A binder at this site had to cover a mixed surface: a helix carrying both hydrophobic and basic side chains, and a neighbouring strand offering backbone hydrogen bonds and an acidic group. The target was a bacterial polymerase nucleotidyl transferase domain-containing protein, possibly a single domain of it, and the binder was a nanobody. All structures and outcomes were computational predictions, untested by experiment.

Target sequence: MAKIIKEKFLINKIILFGSYAYGNPNNNSDIDICIITNDEKRKLEIIREIRKFVIPFLKAPLDLLVYKVEEFKNRAEIKSTIEYKIKNEGILL

Starting nanobody: QVQLQESGGGLVQAGGSLRLSCAVSGSNFRILNSGWYRQAPGKQREFVASIDDDGETKYRDSVKGRFTISRDNAKNTVYLQMNSLKPEDTAVYYCNAFAIYPGGPLRLRSYWGQGTQVTVSS

Residues were numbered sequentially along each chain, without an antibody numbering scheme. In the starting model, binder CDR3 ran along target strand residues Leu62 to Val66, while CDR1 and CDR2 faced the helix bearing Arg48 and Arg51. Each step was made from, and compared with, the best design so far.

## Step 1: L106K and R107Y

The model indicated that L106K with R107Y greatly weakened the interface. In CDR3, Leu106 had rested against target Lys43, Leu44 and Ile47, and Arg107 had formed a salt bridge with target Asp63. The mutant could not be placed reliably, so neither the new contacts nor each mutation's share of the loss could be established. The pair was discarded.

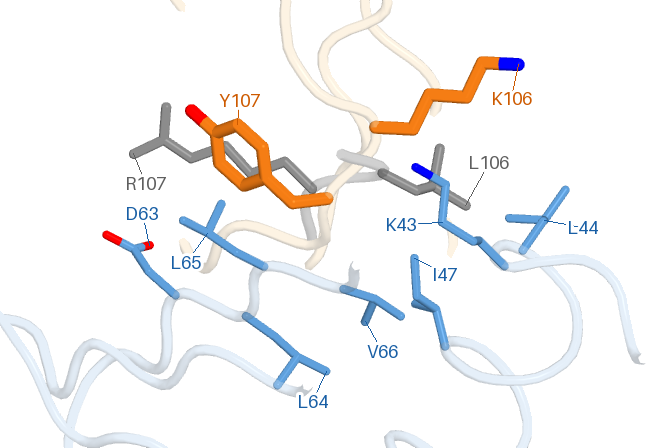
L106K and R107Y near target Lys43, Leu44, Ile47 and Asp63, with old side chains gray, new ones orange and target residues blue. The close-ups each come from a single predicted structure, whose polar contacts are dashed; a bond that most other predictions lack is treated as absent in the text.

## Step 2: L106G

For predicted binding, L106G was detrimental and was not kept. Glycine retained the backbone hydrogen bond to target Val66 but gave up the contacts with Lys43, Leu44 and Ile47, and binder Pro105 lost target Leu65. Binder Asp54 gained a salt bridge to target Arg48, which apparently could not replace the lost hydrophobic packing.

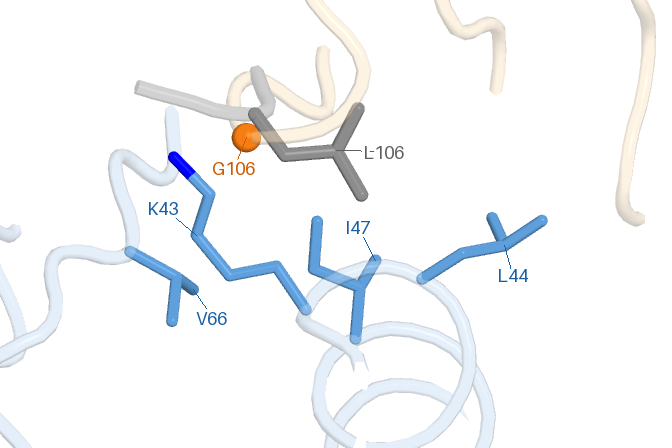
L106G with target Lys43, Leu44, Ile47 and Val66.

## Step 3: L32D

In the calculations, L32D appeared to boost binding, and it was carried forward. Leu32 in CDR1 had lain against target Arg48 and Arg51, with a backbone hydrogen bond to the latter. Aspartate exchanged these contacts for salt bridges to the same arginines, and binder Leu108 gained contact with Arg51. Charge complementarity probably served this basic patch better than a hydrocarbon side chain.

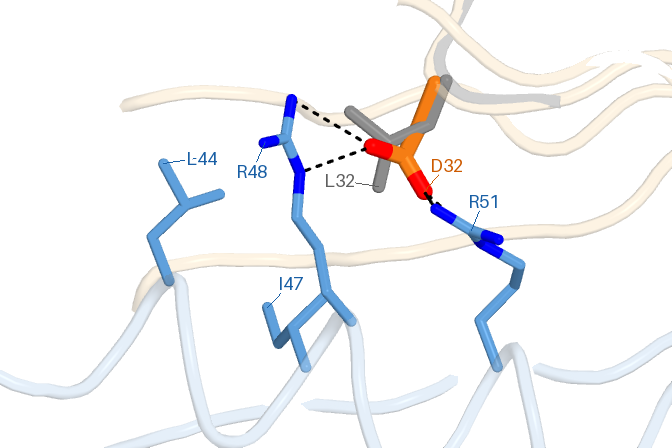
L32D with target Leu44, Ile47, Arg48 and Arg51.

## Step 4: D54E

The model suggested that D54E left the interface about as strong as before. Neither acid at this CDR2 position touched the target consistently, so the extra methylene probably mattered little. Binder Leu108 lost its contact with target Arg51 without evident cost. Asp54 was retained.

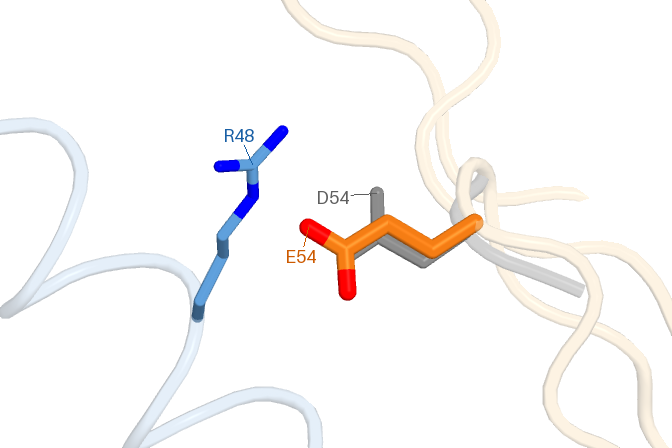
D54E with target Arg48.

## Step 5: D52W and D53E

As far as modelled binding went, D52W with D53E was unfavourable, and the pair was dropped. In CDR2, Asp52 had only grazed target Arg51, whereas tryptophan lay against Arg51, Lys52 and Ile55. Binder Glu53, however, failed to keep the salt bridge that Asp53 had made with target Arg48. That loss may have outweighed the added packing, although the mutations were not tested separately.

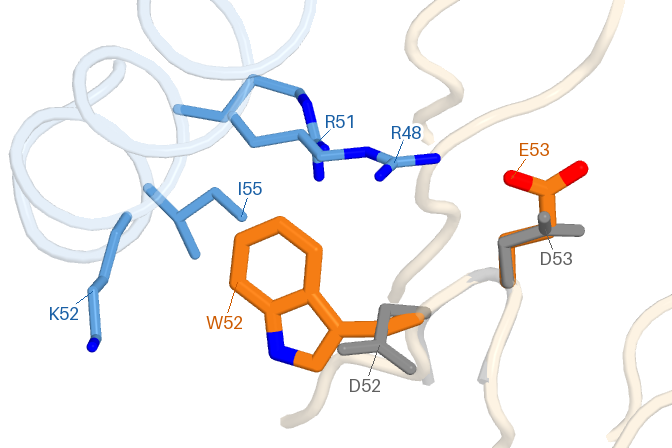
D52W and D53E with target Arg48, Arg51, Lys52 and Ile55.

## Step 6: N33L and F98W

By prediction, N33L with F98W compromised binding, and neither was kept. Leu33 in CDR1 touched target Arg51 as asparagine had. Trp98 in CDR3 kept the phenylalanine's contacts with target Arg51, Ile55 and Leu58, and traded Val54 for Leu62. In the framework, Tyr37 lost its hold on target Ile55 and Leu58, and Arg45 its backbone hydrogen bond to target Lys59. The larger ring may have displaced the framework, but a contribution from Leu33 could not be excluded.

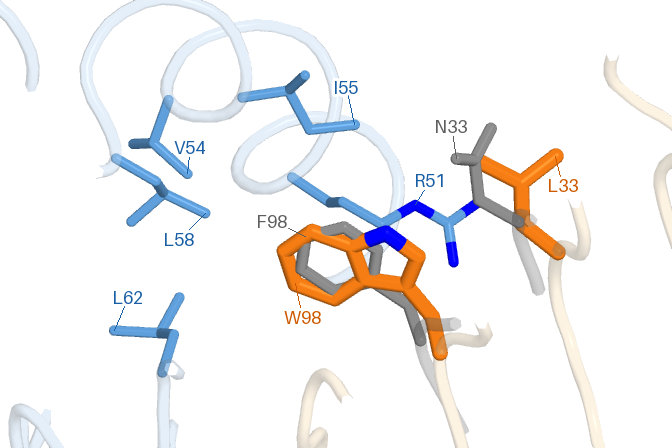
F98W and N33L with target Arg51, Val54, Ile55, Leu58 and Leu62.

## Step 7: I100L and G104K

The model indicated that I100L with G104K strengthened the interface, and both were carried forward. In CDR3, Ile100 had made only marginal contact with target Leu44 and Ile47, and Gly104 with target Lys43 and Glu71. Leu100 now settled against Leu44, and Lys104 against Glu71, though without a salt bridge. Binder Asp32 also gained packing against target Arg48. Fuller contact at these loosely fitted positions plausibly helped, but neither mutation could be credited alone.

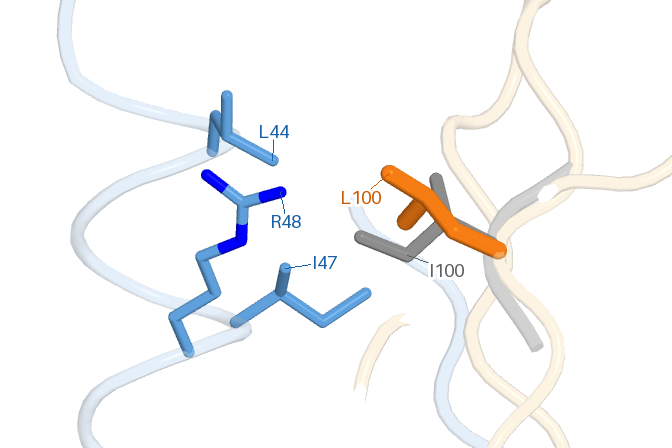
I100L with target Leu44, Ile47 and Arg48.

## Step 8: L108Q

For predicted binding, L108Q was highly detrimental and was rejected. Leu108 in CDR3 had sat among target Ile47, Arg51 and Leu64 while pairing its backbone with Leu64. With glutamine, no dependable binding geometry emerged. A polar amide was probably ill suited to this largely hydrophobic space between helix and strand.

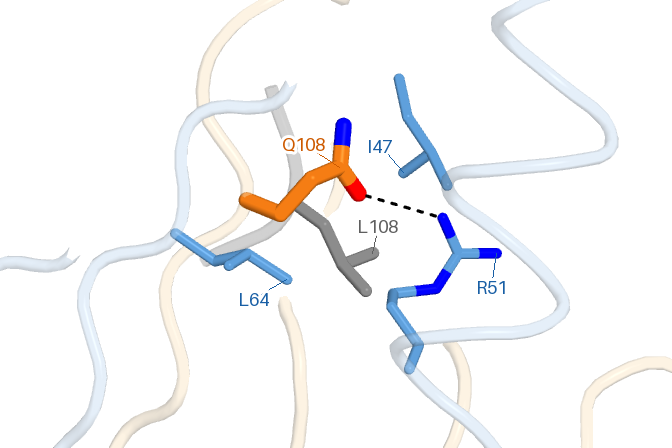
L108Q with target Ile47, Arg51 and Leu64.

## Step 9: S110D

In the calculations, S110D appeared to impair binding, and serine was retained. Ser110 in CDR3 had hydrogen bonded to the backbone of target Leu62 through both its main chain and its side chain. Aspartate preserved this bonding and added contact with Pro61 and Leu62. However, framework Tyr37 and Arg45 lost their contacts with target Ile55, Leu58 and Lys59, suggesting that a larger group here disturbed the neighbouring interface.

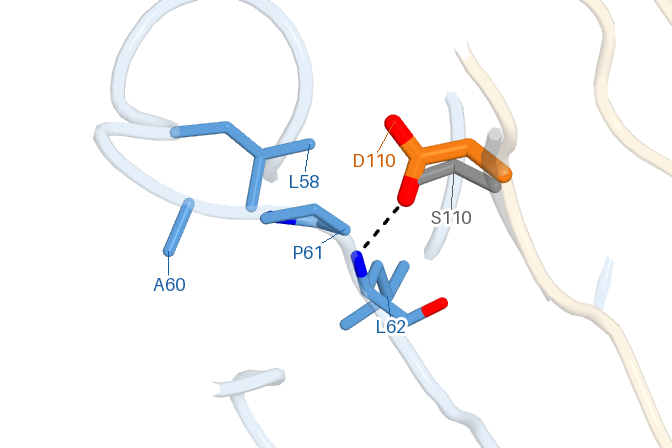
S110D with target Leu58, Ala60, Pro61 and Leu62.

## Step 10: S50G and F98A

The model suggested that S50G with F98A severely weakened the interface, and the pair was discarded. Ser50 in CDR2 had only brushed target Ile55, and glycine made no consistent contact. Binder Phe98 had spanned target Arg51, Ile55, Leu58 and Leu62, whereas alanine scarcely reached Arg51. Loss of the ring was the likelier cause, though it was not isolated. A new salt bridge from binder Asp52 to target Lys52 did not compensate.

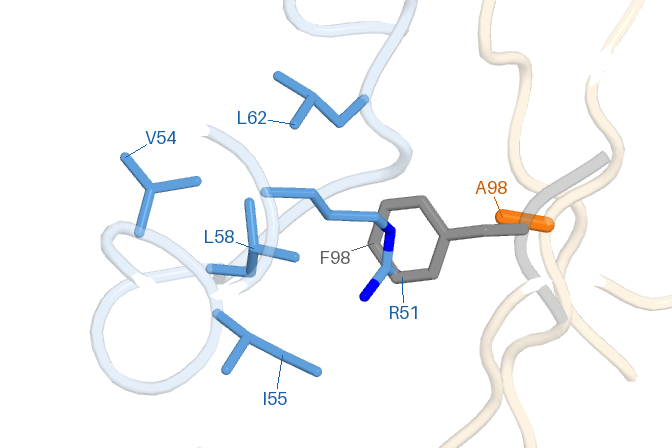
F98A with target Arg51, Val54, Ile55, Leu58 and Leu62.

## Step 11: L106F

As far as modelled binding went, L106F was unfavourable and was not adopted. Phenylalanine touched target Lys43, Leu44 and Ile47 as leucine had, and kept the backbone hydrogen bond to Val66. The contacts therefore did not explain the decline; the flat ring may simply have fitted less well.

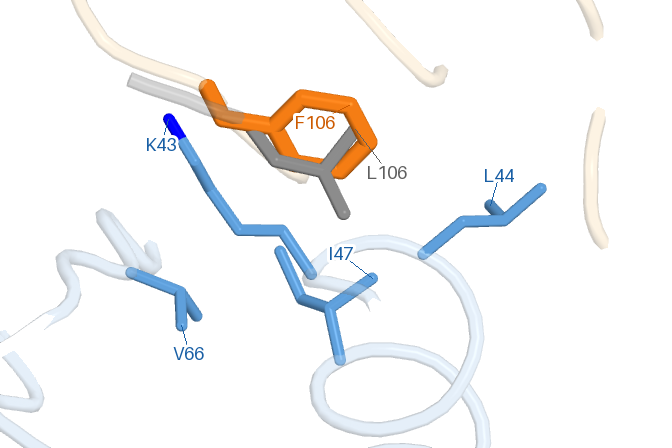
L106F with target Lys43, Leu44, Ile47 and Val66.

## Step 12: L106K and S110L

By prediction, L106K with S110L greatly compromised binding, and both were dropped. Binder Lys106 stayed against target Lys43, itself positively charged, but lost Leu44 and Ile47. Binder Leu110 touched target Leu58 and Leu62 but could not make serine's side-chain hydrogen bond. Framework Arg45 and Phe47 also lost target Lys59 and Pro56, respectively. Either mutation could have contributed.

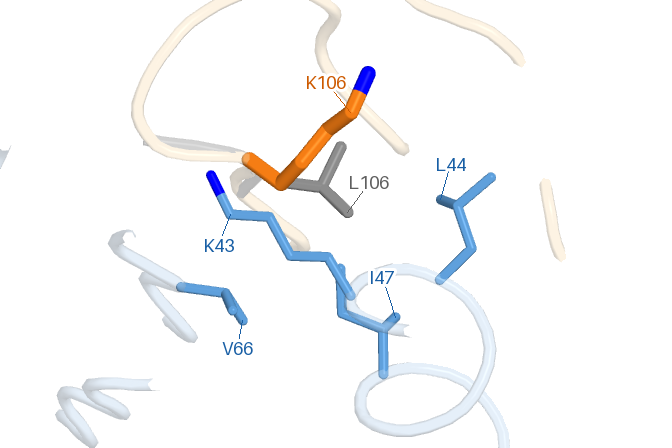
L106K with target Lys43, Leu44, Ile47 and Val66.

## Step 13: S110Y

The model indicated that S110Y weakened the interface sharply, and it was rejected. Tyrosine lay against target Leu58 and Leu62 and kept the backbone pairing, but the side-chain hydrogen bond to Leu62 disappeared. Framework Tyr37 and Arg45 lost the same contacts as with aspartate. The position seemed to need a small side chain as well as a hydrogen-bonding one.

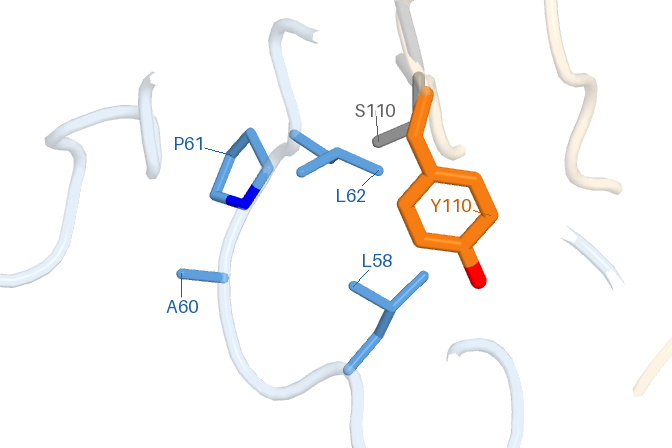
S110Y with target Leu58, Ala60, Pro61 and Leu62.

## Step 14: S50M and F98L

For predicted binding, S50M with F98L was strongly detrimental, and neither was kept. Binder Met50 reached target Ile55 and Pro56, where serine had hardly made contact. Binder Leu98 kept target Arg51, Ile55 and Leu58 and added a backbone hydrogen bond to Arg51, but lost Leu62. Binder Asp32 also lost its salt bridge and packing with target Arg48. One or both mutations may have shifted the binder at the expense of this charge pair.

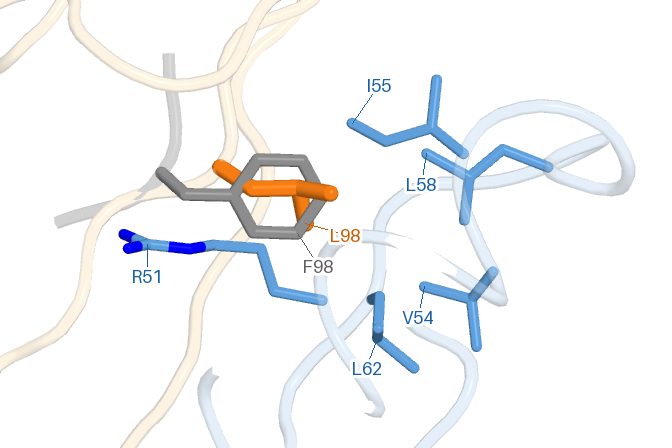
F98L with target Arg51, Val54, Ile55, Leu58 and Leu62.

## Step 15: L106D

In the calculations, L106D appeared to impair binding severely, and it was discarded. Aspartate formed a salt bridge with target Lys43, but lost Leu44 and Ile47 and came close to the like charge of Glu71. Nearby, binder Lys104 lost target Glu71, and binder Pro105 lost target Leu65 and Tyr67. The ion pair apparently could not offset the repulsion and the missing hydrophobic contact.

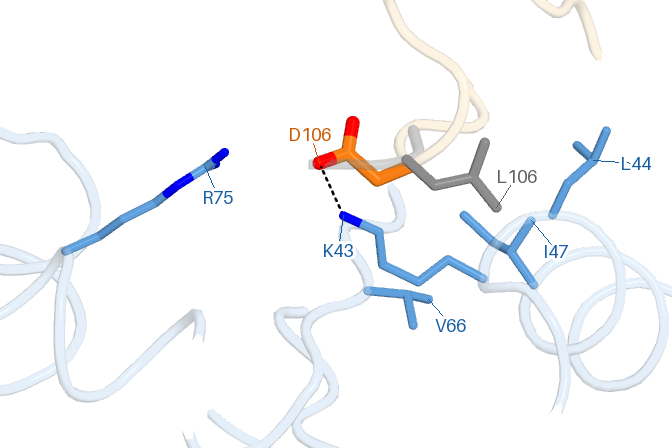
L106D with target Lys43, Leu44, Ile47, Val66 and Arg75.

## Step 16: R109F

The model suggested that R109F left the strength of the interface essentially unchanged. Arg109 in CDR3 had formed a salt bridge with target Asp30 and touched Asp63. Phenylalanine instead lay against Asp30, Pro61 and Asp63, so broader packing may have balanced the lost charge pair. With no clear gain, arginine was retained.

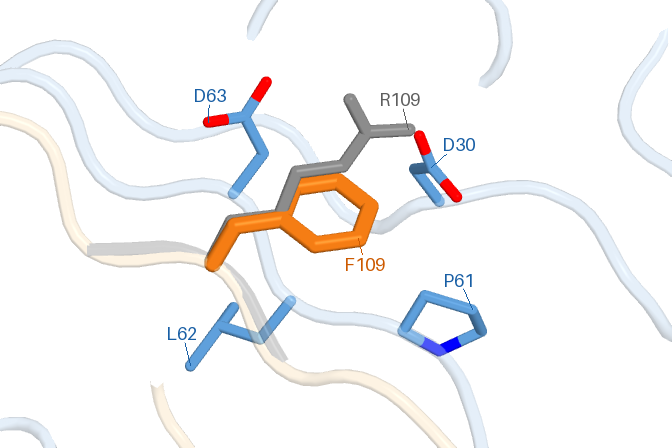
R109F with target Asp30, Pro61, Leu62 and Asp63.

## Step 17: L108Y

As far as modelled binding went, L108Y was detrimental and was not kept. Tyrosine maintained leucine's contacts with target Ile47 and Leu64, including the backbone pairing, but lost Arg51. Binder Phe98 also lost Arg51, which gained a salt bridge with binder Asp52. The bulkier ring probably rearranged the packing around this arginine.

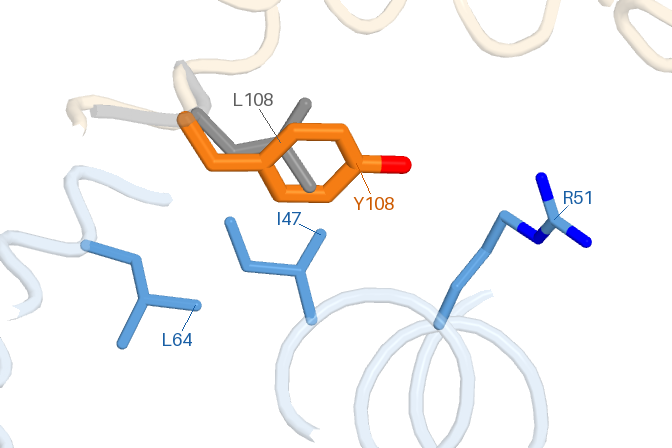
L108Y with target Ile47, Arg51 and Leu64.

## Step 18: L106P and L108I

By prediction, L106P with L108I compromised binding, and the pair was dropped. Binder Pro106 kept target Lys43 and Leu44 but lost Ile47. Binder Ile108 gained target Arg48 but lost side-chain contact with Leu64. Backbone pairing with the target strand persisted. Both replacements were nonpolar, which pointed to shape as the problem, although their effects could not be separated.

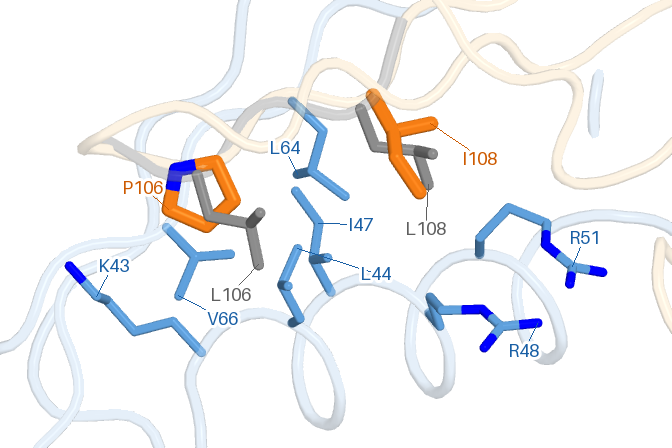
L108I and L106P with target Lys43, Leu44, Ile47, Arg48, Arg51, Leu64 and Val66.

## The resulting design

The best design overall came from step 7 and carried L32D, I100L and G104K. It was predicted to bind far better than the starting nanobody, with a confidently modelled interface.

Final nanobody: QVQLQESGGGLVQAGGSLRLSCAVSGSNFRIDNSGWYRQAPGKQREFVASIDDDGETKYRDSVKGRFTISRDNAKNTVYLQMNSLKPEDTAVYYCNAFALYPGKPLRLRSYWGQGTQVTVSS

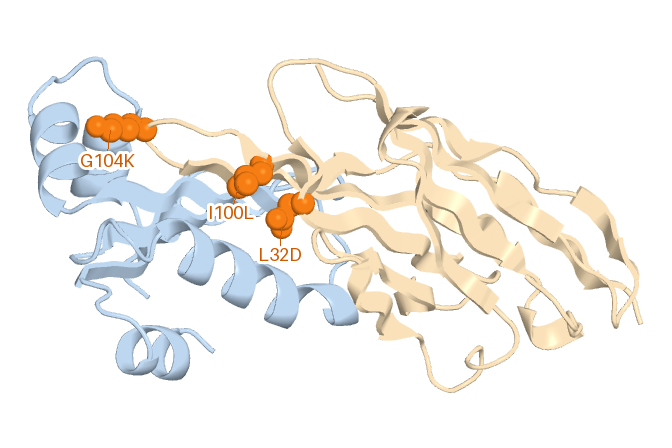
The whole final complex, with the target pale blue, the binder pale orange and side chains differing from the start as orange spheres.

## What the predictions favoured

The predictions favoured a CDR3 paired with the target strand through binder positions 106, 108 and 110. Leucine was preferred at 106 and 108, against the hydrophobic surface of target Leu44, Ile47 and Leu64, and small, hydrogen-bonding serine at 110. Phe98 covered target Ile55, Leu58 and Leu62, and every replacement, always tested with a second mutation, fared worse.

Around this core, the models favoured aspartate at binder position 32 opposite target Arg48 and Arg51, supported by binder Asp53, and the combination of Leu100 and Lys104 against target Leu44 and Glu71. Binder positions 54 and 109 tolerated the one substitution tried at each. The changes to avoid were charge at 106, a polar amide at 108, aromatic rings at either, and extra bulk at 110. New contacts seldom paid when they came with a loss of core packing or of the framework's hold on target Ile55, Leu58 and Lys59.